A protein surface that mixes exposed hydrophobic side chains with lysines and arginines poses a double problem: a binder must cover the greasy patches while leaving the charges paired or in water. The UPF0250 protein DPBNPPHM_04127, from Gammaproteobacteria, presented such a site to an antibody Fv.

Target sequence: MAKPVNQEPPKIEFPCRYSIRVLGEGHDQFIDRVVEIIQGHAPELKREHAKAKNSSKGTWLSVHVVIDATGEEQLAAIHMSLKAYASVKMVI

Starting Fv: VH: QVQLQQWGAGLLKPSETLSLTCAVYGGSVSSSDWSWIRQPPGKGLEWIGEIDQSLNTEYNPSLKSRVTMSVDTSKNQFSLKVSSVTAADTAVYFCARIEDWSQALEVWGKGTTVTVSS VL: QSVLTQPPSASGTPGQRVSISCSGSSSKFADEPVWWYQQLPGTAPKLLIFFNRFRPSGVPDRFSGSKSGTSASLAISGLRSEDEADYYCAALLIEEQVRVFGTGTKVTVL

A model of the two together, with the target as the first chain:
Amino acid sequence: MAKPVNQEPPKIEFPCRYSIRVLGEGHDQFIDRVVEIIQGHAPELKREHAKAKNSSKGTWLSVHVVIDATGEEQLAAIHMSLKAYASVKMVI
Amino acid sequence: QVQLQQWGAGLLKPSETLSLTCAVYGGSVSSSDWSWIRQPPGKGLEWIGEIDQSLNTEYNPSLKSRVTMSVDTSKNQFSLKVSSVTAADTAVYFCARIEDWSQALEVWGKGTTVTVSS
Amino acid sequence: QSVLTQPPSASGTPGQRVSISCSGSSSKFADEPVWWYQQLPGTAPKLLIFFNRFRPSGVPDRFSGSKSGTSASLAISGLRSEDEADYYCAALLIEEQVRVFGTGTKVTVL
């Protein structure tokens, strides 16, 4: 997300409601794994609040969650953990 | 800082193949996703396509049948080919790097003017 | 195919606030994040806004973005002569896996 070590003004004021969209391979465990990964950094996220939909080509899923983000370190950790999951193609 | 330098033939005849190359400086072609965008004279921007680090491609559906993107890791370059060109392909063509965090076209080449004669 | 419609032009005097709309033709646009790019005459575009509202480093805070439903907006407060440029919204059409640019808005500083 925002990169550290910058003398310029901050881009995001925390805490804030923050949307995360995760696109990846459409298999049965994808949604649950994505939610689990995000919950590891934002434990208040509930599985039932995640929204998912299929791509028009049917080859991958989009998972959308909204969290109460607490800082740039949290968002960076979420991004890294999601990108480490091989089924994840893109985090928006 | 990543910088992009692009080149290719600027004048083509109808039915020829447009071929453009973008060289990556200050970074590796293998560490980012890359895109090509074009802009016809006096008109807006049109996304042509993109290629990810695994070499998977996505193309604008209106161009998909004629477009190929590729990466040459040994030269640290990526390329665009557009087959069977017509006057409608006359445009300035830009290469760009996609930033993973923002998913935005953050670094752009300076553009290459391509003219297809009528 | 989805279209992102912008007004063809907008204008203001120095110091004024100018807003540019970006409207999607599909209800799916409500769930798709928006980027904004500035293109100064004779140059490549430059990123101004990503994910509807965030500014990358180096973009002044007089540029702001928002999105509600199928409409997004870029606002330029404290308009300056160097803001005279073309402005494009963009989106990732998640279901199609394609990117689309808006029709573009020419901003003129009077």
């Amino acid at each position: 997300m925002a990169k550290p070590v910058n003398q310029e003004p901050p881009k995001i004021e925390f805490p804030c409601r923050y949307s995360i969209r995760v696109l990846g391979e459409g298999h049965d465990q994808f949604i649950d794994r994505v939610v689990e990964i995000i919950q590891g950094h934002a434990p208040e996220l509930k599985r039932e609040h995640a929204k998912a939909k299929n791509s028009s080509k049917g080859t991958w899923l989009s998972v959308h969650v909204v969290i109460d983000a607490t800082g740039e370190e949290q968002l960076a950790a979420i991004h890294m953990s999601l990108k480490a999951y091989a089924s994840v193609k893109m985090v928006i | 800082q990543v910088q992009l330098q692009q080149w290719g033939a600027g004048l083509l005849k109808p039915s020829e193949t447009l071929s453009l190359t973008c060289a990556v400086y200050g970074g590796s072609v293998s560490s980012s996703d890359w895109s090509w965008i074009r802009q016809p004279p006096g008109k807006g921007l049109e996304w042509i396509g993109e290629i990810d680090q695994s070499l998977n491609t996505e193309y604008n559906p209106s161009l998909k049948s004629r477009v190929t993107m590729s990466v040459d890791t040994s030269k640290n370059q990526f390329s665009l080919k557009v087959s069977s060109v017509t006057a409608a392909d006359t445009a300035v063509y830009f290469c760009a790097r996609i930033e993973d965090w923002s998913q935005a076209l953050e670094v752009w080449g300076k553009g290459t003017t391509v003219t297809v004669s009528s | 195919q989805s279209v992102l419609t912008q007004p063809p032009s907008a204008s203001g005097t120095p110091g004024q606030r100018v807003s540019i709309s970006c409207s999607g033709s599909s209800s799916k646009f409500a769930d798709e994040p928006v980027w904004w790019y500035q293109q100064l005459p004779g140059t490549a575009p430059k990123l101004l806004i990503f994910f509807n509202r965030f500014r990358p480093s180096g973009v002044p805070d007089r540029f702001s973005g928002s999105k509600s439903g199928t409409s997004a907006s870029l606002a330029i407060s404290g308009l300056r002569s160097e803001d005279e440029a073309d402005y494009y919204c963009a989106a990732l059409l998640i279901e199609e896996q394609v990117r689309v640019f808006g029709t573009g808005t020419k901003v003129t500083v009077l």

Every structure and binding effect described here was computed, and none was measured. Antibody residues carry the prefix H: (heavy chain) or L: (light chain), and target residues carry none. Numbering is sequential along each chain and follows no antibody scheme. Each variant was built on and compared with the reference, the best design up to that point.

Mutating L:Arg55 to Lys in CDR-L2 was predicted to be harmless. Arginine had only grazed Lys11, and lysine, with the same charge, stayed just as loosely near Pro10 and Lys11. The starting Fv remained the reference.

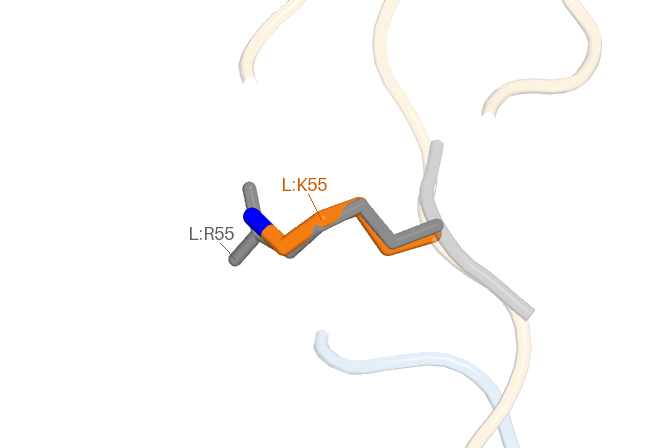
L:Arg55 to Lys, with the old side chain gray and the new one orange; target residues, blue in close-ups, are too distant to appear here. Only one of the repeated predictions is pictured each time, with dashes for its possible hydrogen bonds; the discussion ignores those that don't recur across predictions.

With H:Glu99 to His in CDR-H3, the modelled interface improved. Glutamate had no steady partner, whereas histidine rested against Pro10 in a shifted pose. H:Trp101 gained contact with Tyr18 and Glu72, while H:Gln103 left Met90. H:Asp100 lost its salt bridge to Lys83, and its hydrogen bond with His79 became a backbone one. Better seating of the tryptophan may have mattered as much as the histidine's own contact. This variant became the reference.

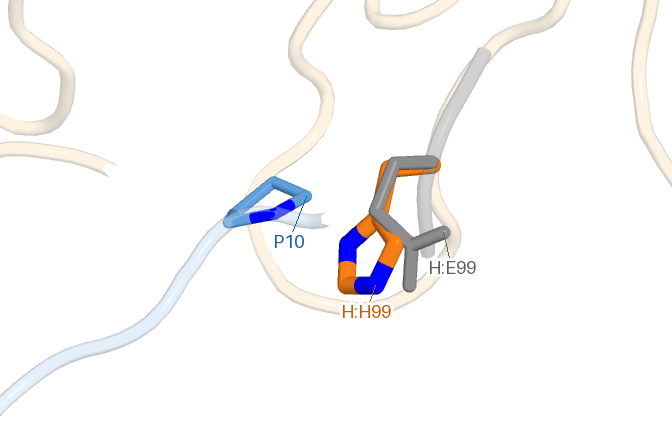
H:Glu99 to His beside Pro10, with the old binder laid onto the new pose.

L:Asp31 to Gly in CDR-L1 left predicted stability about the same and was not kept. A backbone hydrogen bond to Arg21 and a salt bridge to Lys53 disappeared, but L:Glu95 took over the pairing with Lys53, which may have compensated.

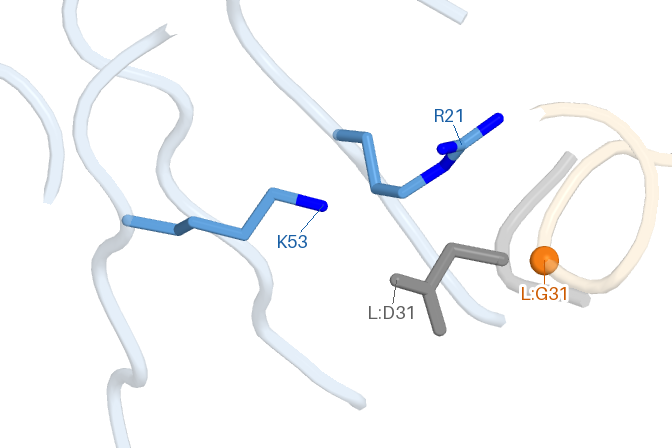
L:Asp31 to Gly, with Arg21 and Lys53.

Combining H:Trp101 to Ser, L:Ile94 to Phe and L:Glu95 to Gln was predicted to destabilize the complex severely. In the reference, the tryptophan lay against Tyr18 and the helix residues Glu72, Leu75, Ala76 and His79. In CDR-L3, the isoleucine met Arg21, Leu23, Met90 and Ile92, and the glutamate touched Ser55. Serine could hardly cover the same area as an indole ring, and phenylalanine may have crowded its site, but the variant could not be placed reliably and the effects could not be separated.

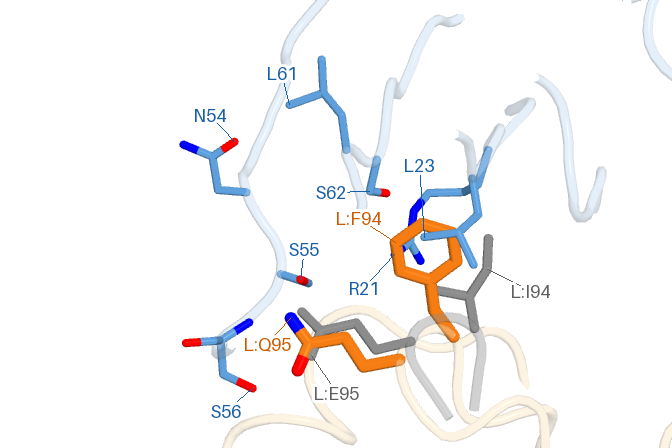
L:Ile94 to Phe and L:Glu95 to Gln, laid onto the earlier pose near Arg21, Leu23 and Ser55.

H:Asp100 to His, H:Gln103 to Gly and L:Glu32 to Asp were together predicted to be very harmful. The original aspartate had hydrogen-bonded to His79, the glutamine had brushed His79 and Val91, and the glutamate had formed a salt bridge with Arg21. A shorter acid might not reach that arginine, though without a dependable model of the complex this remained conjecture.

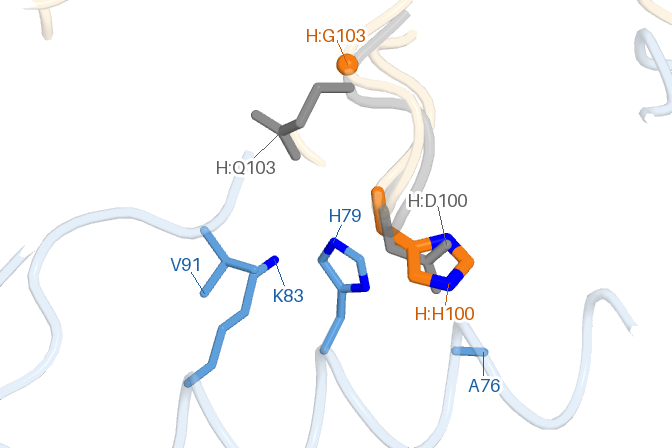
H:Asp100 to His and H:Gln103 to Gly, with Ala76, His79, Lys83 and Val91.

The modelled interface deteriorated sharply with H:Asp52 to Gln, H:Trp101 to Met and L:Phe54 to Glu. The aspartate had made only glancing contact with Lys83, but the tryptophan had covered the helix and the phenylalanine had leaned on Ile12. No trustworthy binding mode emerged. Removing both rings and putting a charge beside a hydrophobic residue was a plausible cause.

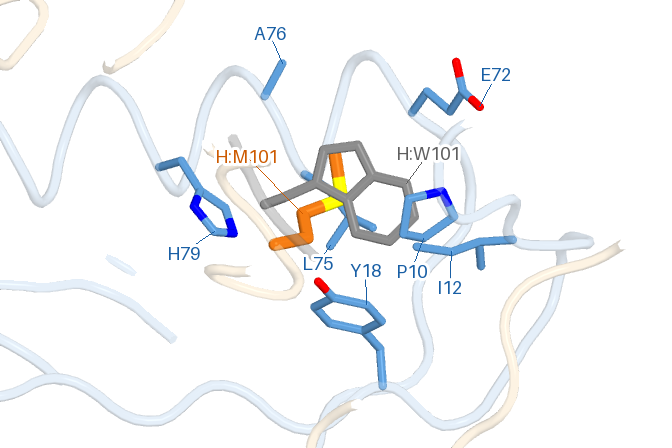
H:Trp101 to Met, with nearby residues including Tyr18, Leu75 and His79.

A variant carrying H:Gln103 to Met, H:Val107 to Ser and L:Pro56 to Lys was predicted to destabilize the complex. None of these positions engaged the target firmly before or after. Elsewhere, despite some gains, L:Glu32 lost its salt bridge to Arg21, L:Ile94 left Met90 and L:Gln97 left Leu23. The harm may therefore have been indirect, through altered loop shape.

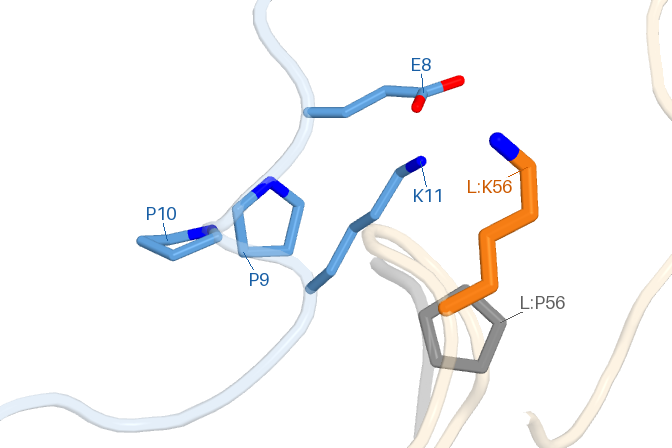
L:Pro56 to Lys beside the stretch from Glu8 to Lys11.

Mutating L:Glu32 to Tyr, L:Pro33 to Gly and L:Glu95 to Gln made the modelled interface deteriorate greatly. Tyrosine found nothing to replace the Arg21 salt bridge, and glycine gave up the proline's contact with Ile92, while glutamine still touched Ser55. Less negative charge against a basic surface and a floppier CDR-L1 could both have contributed. The reference still carried only H:Glu99 to His.

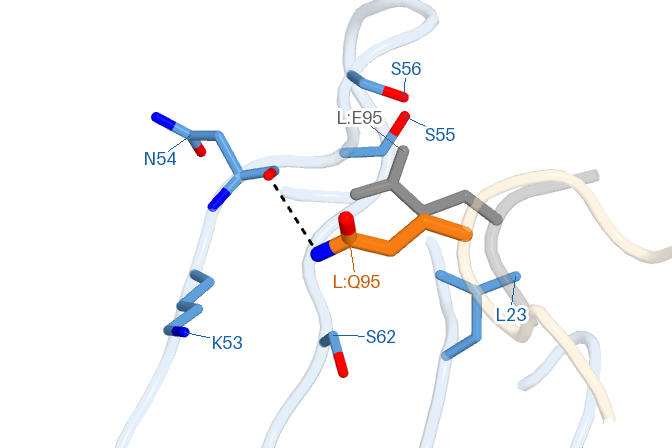
L:Glu95 to Gln, with Lys53, Ser55 and Ser62 among its neighbours.

L:Phe51 to His in CDR-L2 was predicted to stabilize the complex greatly. Either ring sat against Tyr18, but the pose moved: L:Phe54 also reached Tyr18, H:Glu58 formed a salt bridge with Lys89, and L:Gln97 settled against that lysine. Contacts with Pro10 were lost, including that of H:His99. A smaller ring able to hydrogen-bond may have suited the tyrosine better. This variant became the reference.

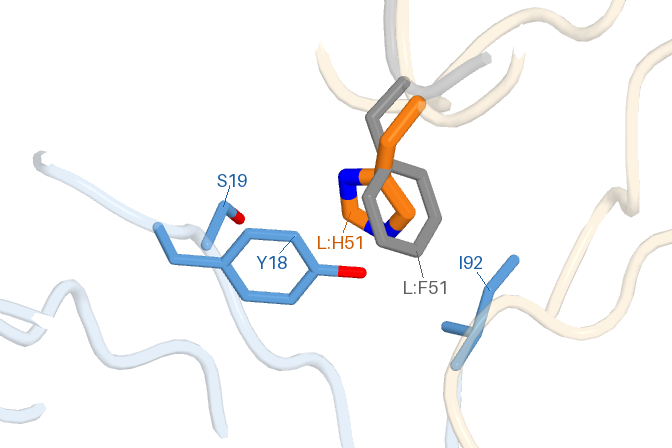
L:Phe51 to His, with Tyr18, Ser19 and Ile92.

H:Asp100 to Gly was predicted to be harmless but offered no gain, so the reference stood. The backbone hydrogen bond with His79 faded to a light touch, suggesting that it had contributed little on balance.

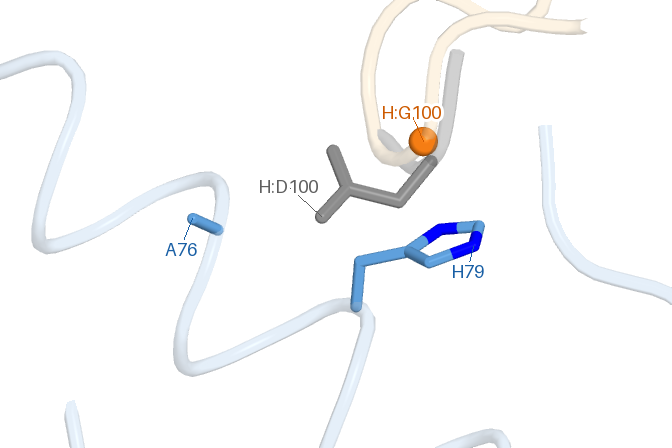
H:Asp100 to Gly near Ala76 and His79.

Shortening H:Glu106 to Asp in CDR-H3 made no appreciable difference to predicted stability. Neither acid held a steady contact with the target. H:Trp101 additionally reached Ile12, without evident benefit, and the mutation was set aside.

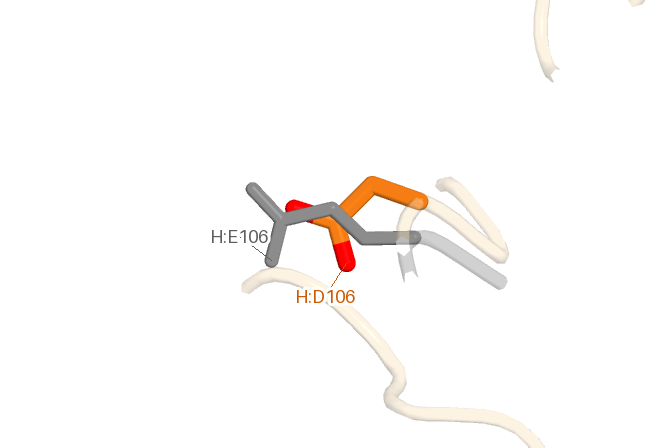
H:Glu106 to Asp, with no target residue close enough to draw.

For H:Glu58 to Asn in CDR-H2, the prediction was neutral and the reference was unchanged. The salt bridge with Lys89 gave way to faint contact with Lys89 and Met90. Ion pairs often barely repay the cost of shedding water, which may have been the case here.

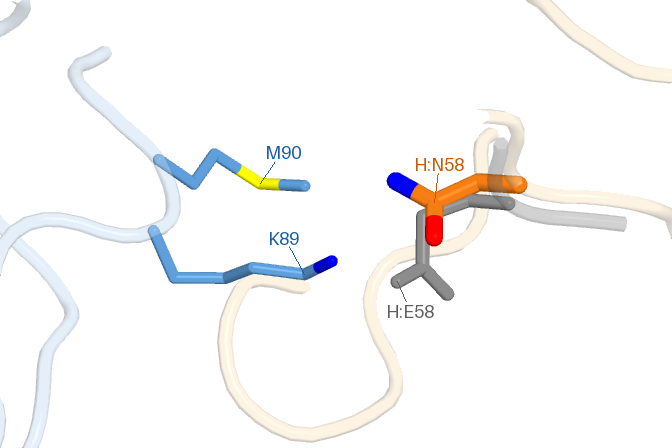
H:Glu58 to Asn beside Lys89 and Met90.

Together, H:Glu58 to Asn, H:Asp100 to Gly and L:Leu92 to Thr were predicted to be helpful. The heavy-chain mutations again gave up their bonds to Lys89 and His79. In CDR-L3, leucine had covered Met90 and Ile92, whereas threonine kept only Ile92. Meanwhile H:Gln103 closed onto His79, and Arg21 traded its backbone hydrogen bond with L:Asp31 for closer contact with L:Glu32 and a salt bridge with L:Glu95. Since each heavy-chain mutation had been neutral alone, the gain probably came from the threonine or from the combination, but threonine was never tried by itself. All three entered the reference.

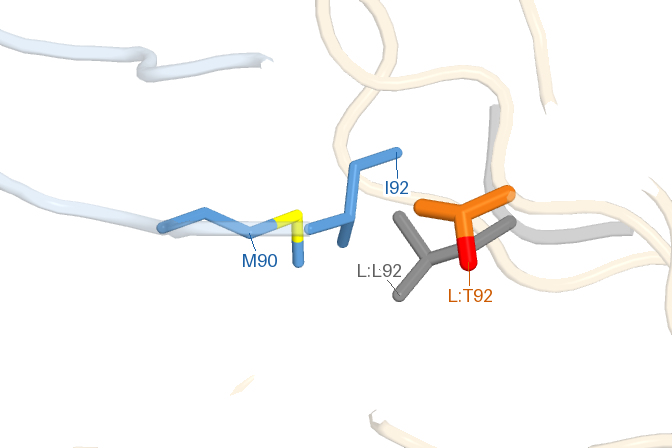
L:Leu92 to Thr, with Met90 and Ile92.

On this background, L:Arg55 to Lys was predicted neither to stabilize nor to destabilize the complex, and it was not retained. The side chain stayed peripheral, skimming Lys11 instead of Ile12, while L:Thr92 picked up contact with Met90.

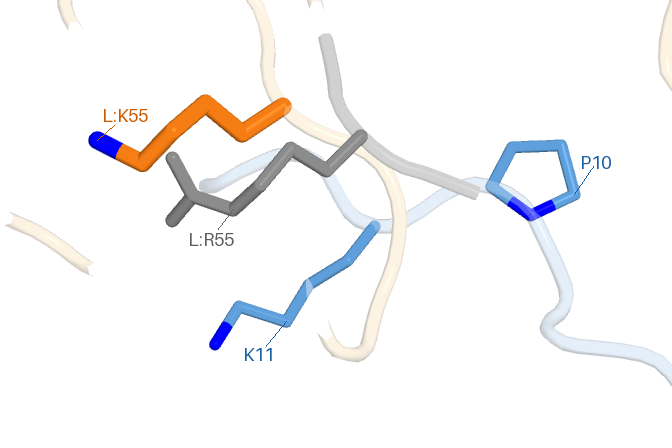
L:Arg55 to Lys near Pro10 and Lys11.

H:Trp101 to Gln, H:Ser102 to Gly and L:Glu95 to Asn were jointly predicted to be highly harmful. Of the tryptophan's broad footprint, glutamine kept only Leu75, while the neighbouring position was marginal as either serine or glycine. Asparagine still engaged Ser55 and Ser62 but could not form the salt bridge with Arg21. The ion pairs of H:Asp52 with Lys83 and L:Asp31 with Lys53 also broke. New hydrogen bonds, including one from L:His51 to the Ser19 backbone, apparently could not offset the lost burial and charge pairing.

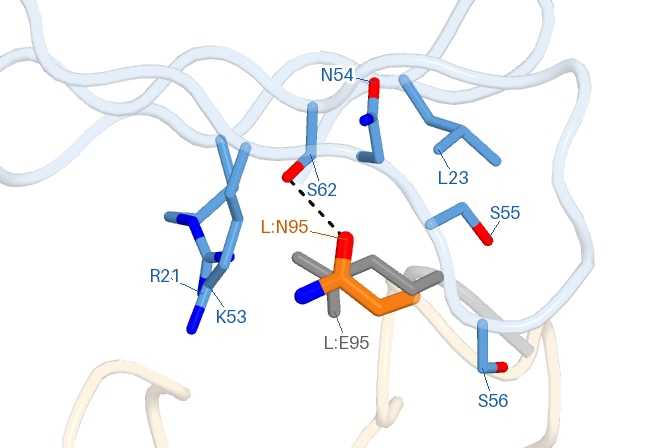
L:Glu95 to Asn, with surrounding residues including Arg21, Ser55 and Ser62.

H:Asn58 to Asp was predicted to be harmless, with no gain to carry forward. Aspartate restored the salt bridge to Lys89, which asparagine had merely brushed. As neither removing nor restoring this pair mattered, it seemed dispensable.

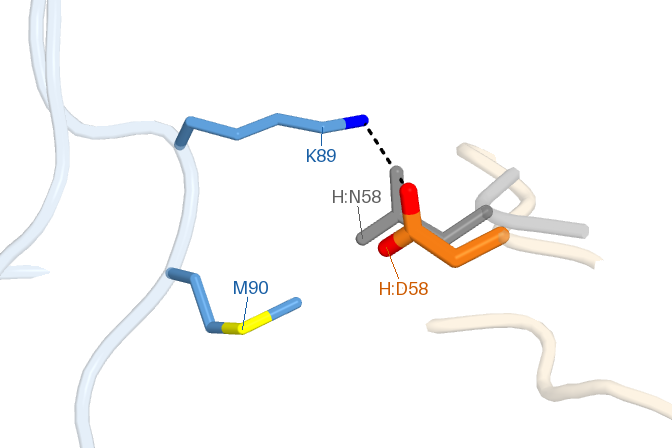
H:Asn58 to Asp beside Lys89 and Met90.

The best design overall combined H:Glu58 to Asn, H:Glu99 to His, H:Asp100 to Gly, L:Phe51 to His and L:Leu92 to Thr. Its interface was modelled with confidence and was predicted to be far better than that of the starting Fv.

Final Fv: VH: QVQLQQWGAGLLKPSETLSLTCAVYGGSVSSSDWSWIRQPPGKGLEWIGEIDQSLNTNYNPSLKSRVTMSVDTSKNQFSLKVSSVTAADTAVYFCARIHGWSQALEVWGKGTTVTVSS VL: QSVLTQPPSASGTPGQRVSISCSGSSSKFADEPVWWYQQLPGTAPKLLIFHNRFRPSGVPDRFSGSKSGTSASLAISGLRSEDEADYYCAATLIEEQVRVFGTGTKVTVL

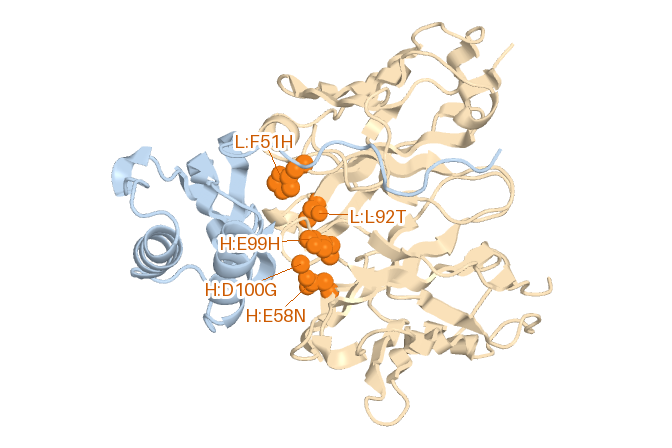
The whole final complex, with the target pale blue, the binder pale orange and side chains that differ from the start as orange spheres.

The predictions favored a large aromatic side chain at H:Trp101, spanning Tyr18 and the helix from Glu72 to His79. In CDR-L2 they favored the small polar ring of L:His51, which hydrogen-bonded to Tyr18 in the final model, alongside the hydrophobic L:Phe54 over Ile12, Cys16 and Tyr18. On the target's strands, the branched L:Ile94 covered Val22, Leu23, Met90 and Ile92, with the compact L:Pro33 and L:Thr92 also meeting Ile92. Acids answered the surrounding positive charges: L:Glu32 and L:Glu95 at Arg21, H:Asp52 at Lys83, and L:Asp31, which had tolerated glycine, at Lys53.

The changes to avoid, by these predictions, were shrinking H:Trp101 and shortening or neutralizing the glutamates facing Arg21, although that evidence came entirely from combined mutations. Conservative swaps at the rim and a salt bridge to Lys89 offered little predicted benefit.